The target was an ArsR family transcriptional regulator from Candidatus Verstraetearchaeota, possibly just one domain of the protein. Its site was a largely hydrophobic helical surface, bordered by loops and charged residues. The binder was a 112-residue nanobody. All the complexes were computer models, and every outcome is a prediction drawn from them, not a measurement.

Target sequence: MDDKEFSNVAPLDLVILDLLRKKDGSLKDNELFEMLKTMIKDISYSKLNKALMKLELRGKINVSSLKKERLITLKSKEA

Starting nanobody: EVQLVESGGGLVQAGGSLRLSCVASGITIEGLLMAWYRQPPGNERDWVATILGDLKLYADSVKGRFTVSRDNAKNTLYLQMNSLEPEDTATYYCWDDNTEIWGQGTLVTVSS

Numbering runs sequentially along each chain, not by an antibody scheme. At the start, the binder's Leu33, Ala35, Thr50 and Trp95 surrounded target Pro11, while its CDR2 leucines lay against target Leu14, Val15, Asp18, Met39 and Ile40. In CDR3, Asp97 paired with target Lys47, and framework Tyr37 hydrogen-bonded to the backbone of target Val9. This sequence served as the current lead until a substitution improved on it.

The first design carried L33K in CDR1, and predicted target engagement fell sharply. Leu33 had rested against target Pro11 and Leu12, whereas the lysine version had no reliable docked arrangement. Burying a charge against those nonpolar side chains was probably too costly.

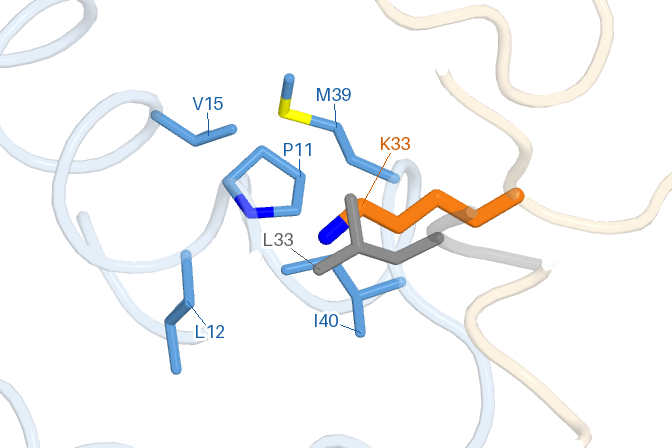
L33K beside target Pro11, Leu12, Val15, Met39 and Ile40, with the old side chain gray, the new one orange and target residues blue. Dashes in these pictures mark polar contacts in a single prediction; the discussion ignores those that don't recur across predictions.

The sequence containing D97N was predicted to bind much more loosely. Asparagine is nearly the shape of aspartate but is neutral, so it cannot make the salt bridge to target Lys47. The complex became uncertain, suggesting that the charge mattered.

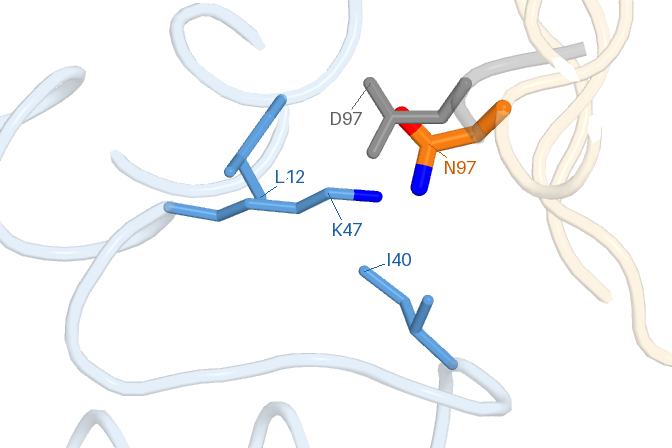
D97N with target Leu12, Ile40 and Lys47.

When G53N was introduced into CDR2, modelled binding was essentially unchanged. Gly53 had no consistent contact, and Asn53 added a hydrogen bond to the backbone of target Met39. Such a bond may merely replace one to water. The current lead kept its glycine.

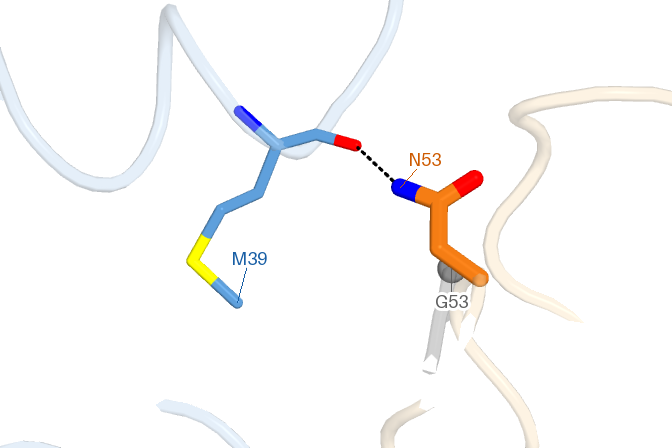
G53N with target Met39.

The model said L55F, also in CDR2, greatly weakened the interface. Leu55 had touched target Val15, but no trustworthy placement emerged with phenylalanine. A rigid ring may have fitted the helix surface poorly.

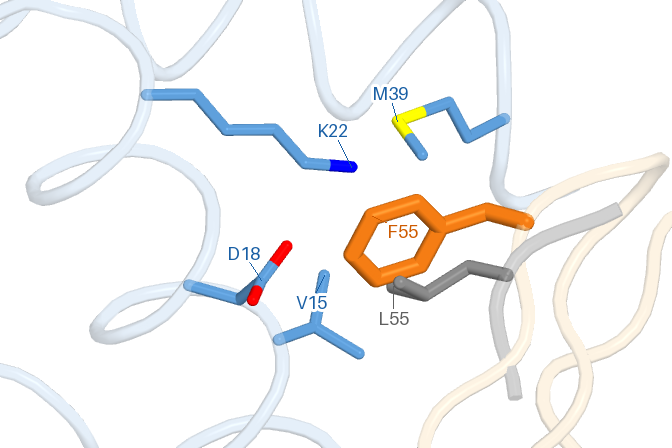
L55F with target Val15, Asp18, Lys22 and Met39.

With L55W, computed binding came out far weaker than for the current lead. This larger ring also left the docking unresolved, hinting that the spot beside target Val15 suited an aliphatic side chain better than an aromatic one.

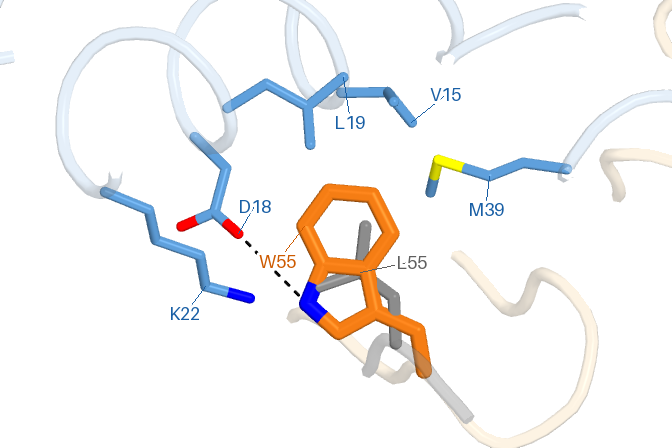
L55W with target Val15, Asp18, Leu19, Lys22 and Met39.

The effect of L33F was a steep drop in predicted engagement. Phenylalanine kept the position nonpolar, yet no dependable complex replaced the one with leucine against target Pro11 and Leu12. Taken with the lysine result, this suggested that both shape and hydrophobicity counted.

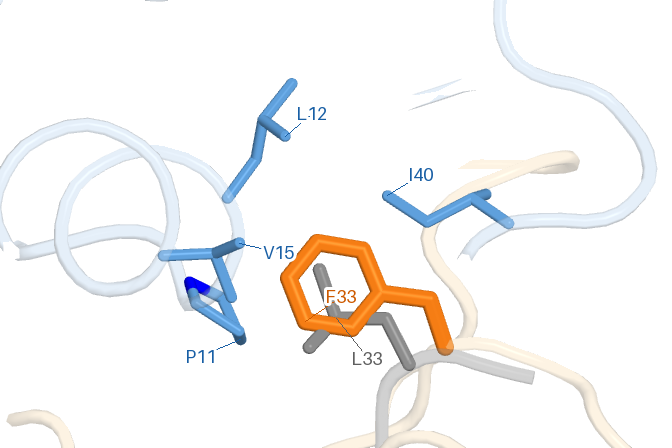
L33F with target Pro11, Leu12, Val15 and Ile40.

The design containing D97E was expected to bind more loosely. Glutamate preserved the charge that had paired with target Lys47, but its placement was uncertain. The penalty was smaller than with asparagine, so charge perhaps helped, although the extra methylene may have spoiled the geometry.

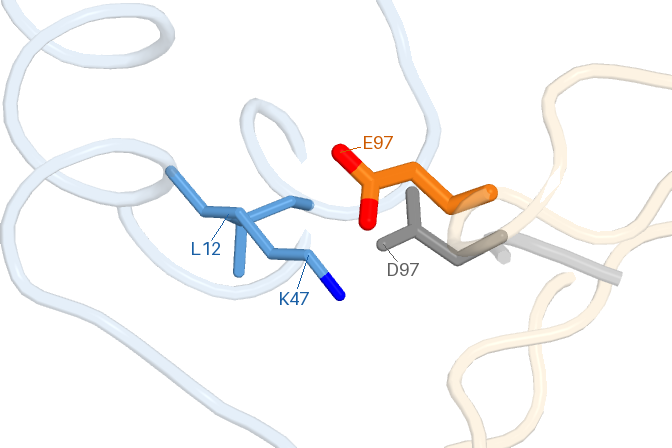
D97E with target Leu12 and Lys47.

When T50V was introduced into CDR2, predicted binding improved, and this design became the current lead. Both residues contacted target Pro11. Valine swaps threonine's hydroxyl for a methyl at nearly the same size, which likely made a better neighbor for the nonpolar proline ring.

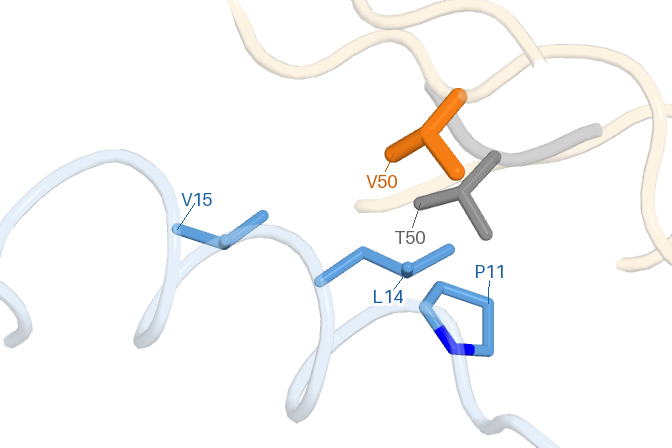
T50V with target Pro11, Leu14 and Val15.

According to the model, adding L52V strengthened the interface, and it was carried forward alongside T50V. In the preceding lead, Leu52 had reached target Val15, Met39 and Ile40, while Val52 touched only the last two. Losing a contact does not explain a gain, though the shorter side chain may have sat more comfortably.

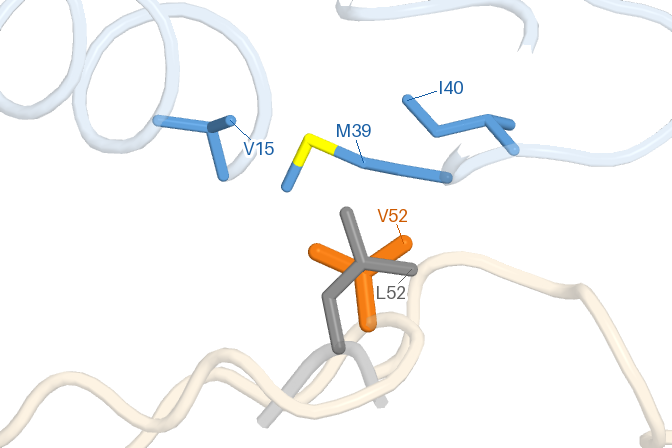
L52V with target Val15, Met39 and Ile40.

With L57S in CDR2, modelled binding came out far weaker. Leu57 had spanned target Leu14, Val15 and Asp18 along the helix. Small, polar serine could hardly cover that surface, and the model found no convincing way to dock it.

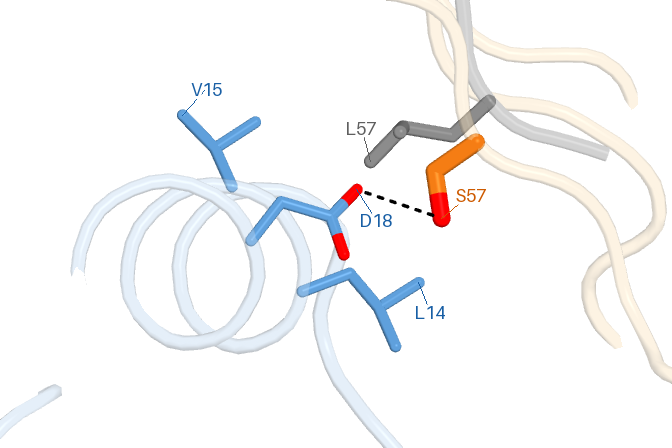
L57S with target Leu14, Val15 and Asp18.

D97Y reduced predicted engagement. In the current lead, Asp97 held target Lys47 through both a salt bridge and a backbone hydrogen bond. Tyr97 lost both and instead leaned against target Leu12 and Lys47, which apparently offered only partial compensation.

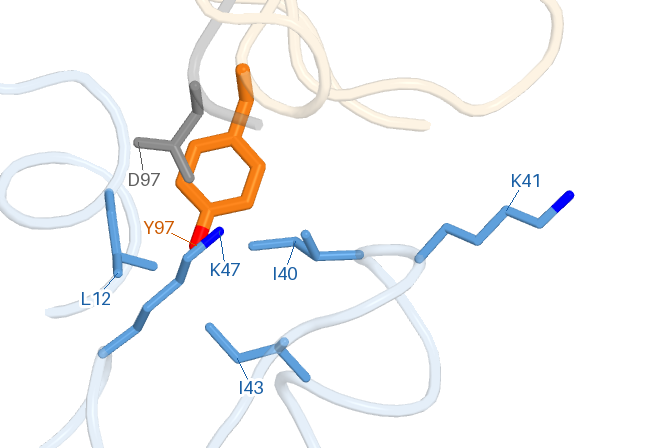
D97Y with target Leu12, Ile40, Lys41, Ile43 and Lys47.

The sequence containing V50F bound much more loosely in the prediction. Val50 had fitted against target Pro11, but the phenylalanine version could not be placed with confidence. There was probably little room beyond the volume of threonine or valine.

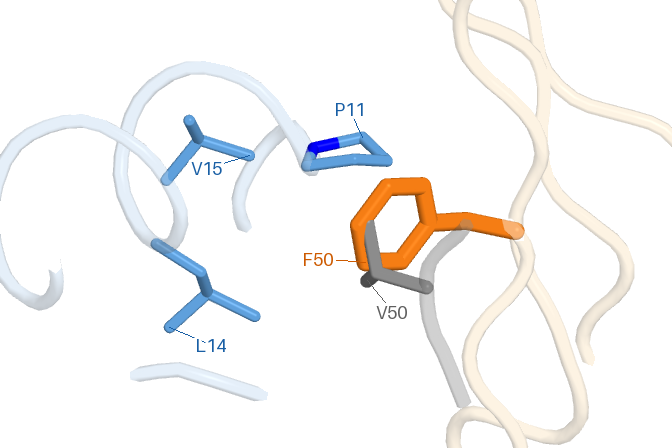
V50F with target Pro11, Leu14 and Val15.

When D97K was introduced, computed binding was severely weakened. It replaced the acidic partner of target Lys47 with another positive charge, and no credible complex resulted. Repulsion, on top of the lost salt bridge, was the likely cause.

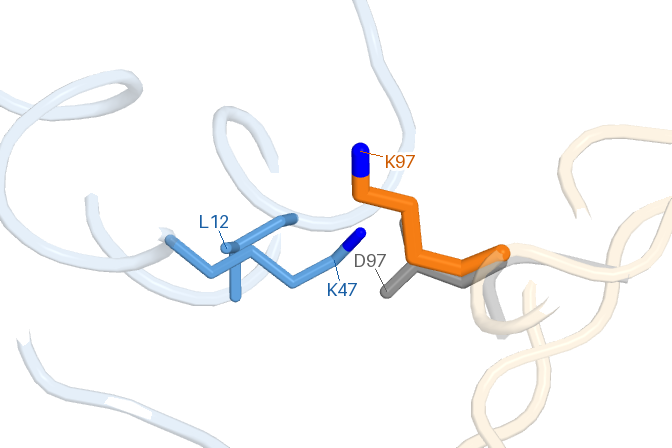
D97K laid onto the earlier design's pose, with target Leu12 and Lys47.

The model said L57A weakened the interface substantially. Leucine's contacts with target Leu14, Val15 and Asp18 gave way to an uncertain complex. Since alanine is nonpolar, the trouble it shared with serine seemed to be lack of reach.

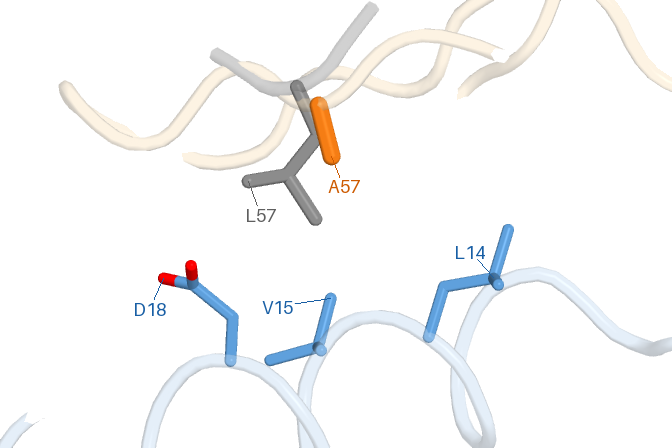
L57A with target Leu14, Val15 and Asp18.

With W95F in CDR3, predicted binding came out stronger, and this design took over as the current lead. Phe95 kept tryptophan's contact with target Pro11. Elsewhere, binder Leu33 gained a contact with target Val15, and binder Asp97 gained one with Pro11. The smaller ring may have let the surfaces settle closer together.

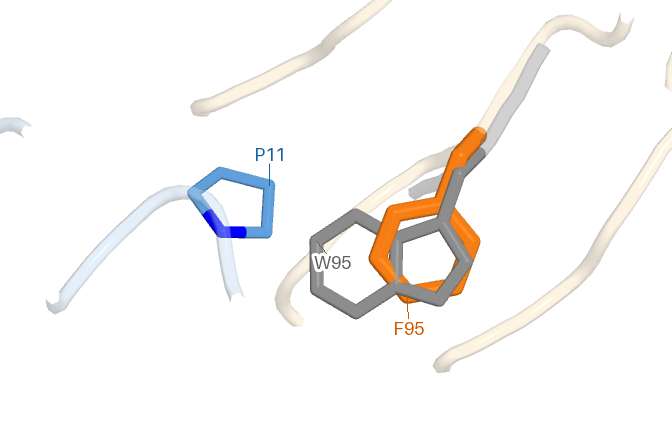
W95F with target Pro11.

L57A, this time made in the lead carrying Phe95, again cut predicted engagement sharply. Here the contacts could be read: Ala57 only grazed target Asp18 and no longer reached Leu14 or Val15. Binder Leu55 picked up target Leu19, but that evidently did not make up for the uncovered helix surface.

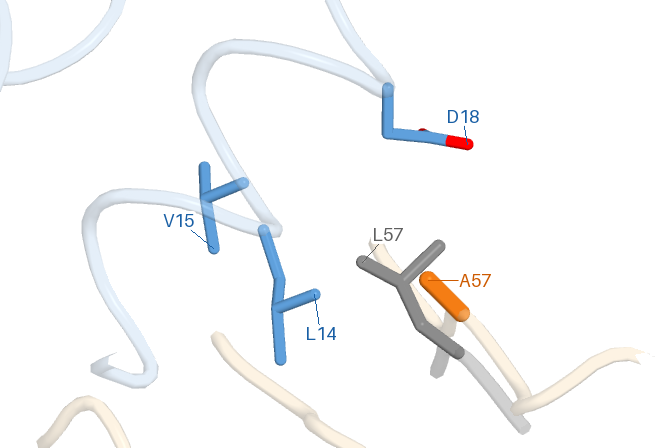
L57A in the Phe95 background, with target Leu14, Val15 and Asp18.

The design containing A35V in CDR1 was predicted to bind far more loosely. Val35 still touched target Pro11, as alanine had, but binder Tyr37 lost both its own Pro11 contact and its hydrogen bond to the target's Val9 backbone. The two added methyl groups probably held that stretch of the target away.

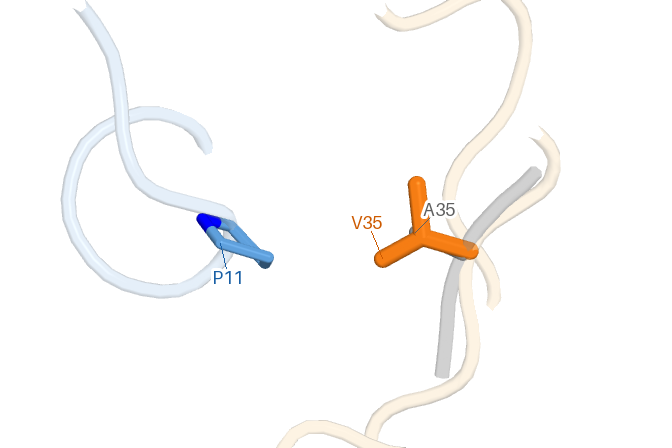
A35V with target Pro11.

The best design overall therefore combined T50V, L52V and W95F. It had a confidently modelled interface and was predicted to bind far better than the starting nanobody.

Final sequence: EVQLVESGGGLVQAGGSLRLSCVASGITIEGLLMAWYRQPPGNERDWVAVIVGDLKLYADSVKGRFTVSRDNAKNTLYLQMNSLEPEDTATYYCFDDNTEIWGQGTLVTVSS

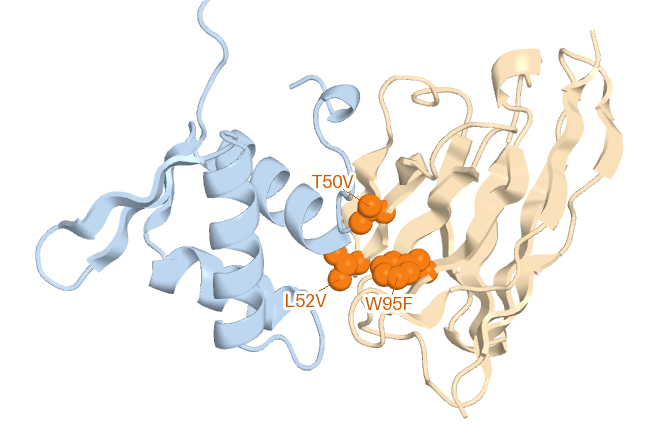
The whole final complex, with the target pale blue, the binder pale orange and side chains that differ from the start as orange spheres.

For this target, the predictions favored a close-fitting, nonpolar pocket around its Pro11. The binder built that with leucine at 33, alanine at 35, valine at 50 and phenylalanine at 95, while Tyr37 both touched the proline and bonded to the target's Val9 backbone. Along the target's Leu14 and Val15, the models preferred leucines at binder positions 55 and 57, accompanied by framework Trp47. Against target Met39 and Ile40, valine at 52 did better than leucine.

At the polar edge, the predictions favored aspartate at 97 opposite target Lys47 over every alternative tried, even glutamate. Binder Gly31 and Leu32 also met target Lys41 in the final model, though neither was varied, and an extra hydrogen bond from position 53 brought no clear benefit.

The changes to avoid, by these predictions, were aromatic rings at 33, 50 or 55, a positive charge at 33 or 97, more bulk at 35, and a short side chain at 57. The favored binder covered the hydrophobic surface with modestly sized side chains and kept a short acidic one facing the target's Lys47.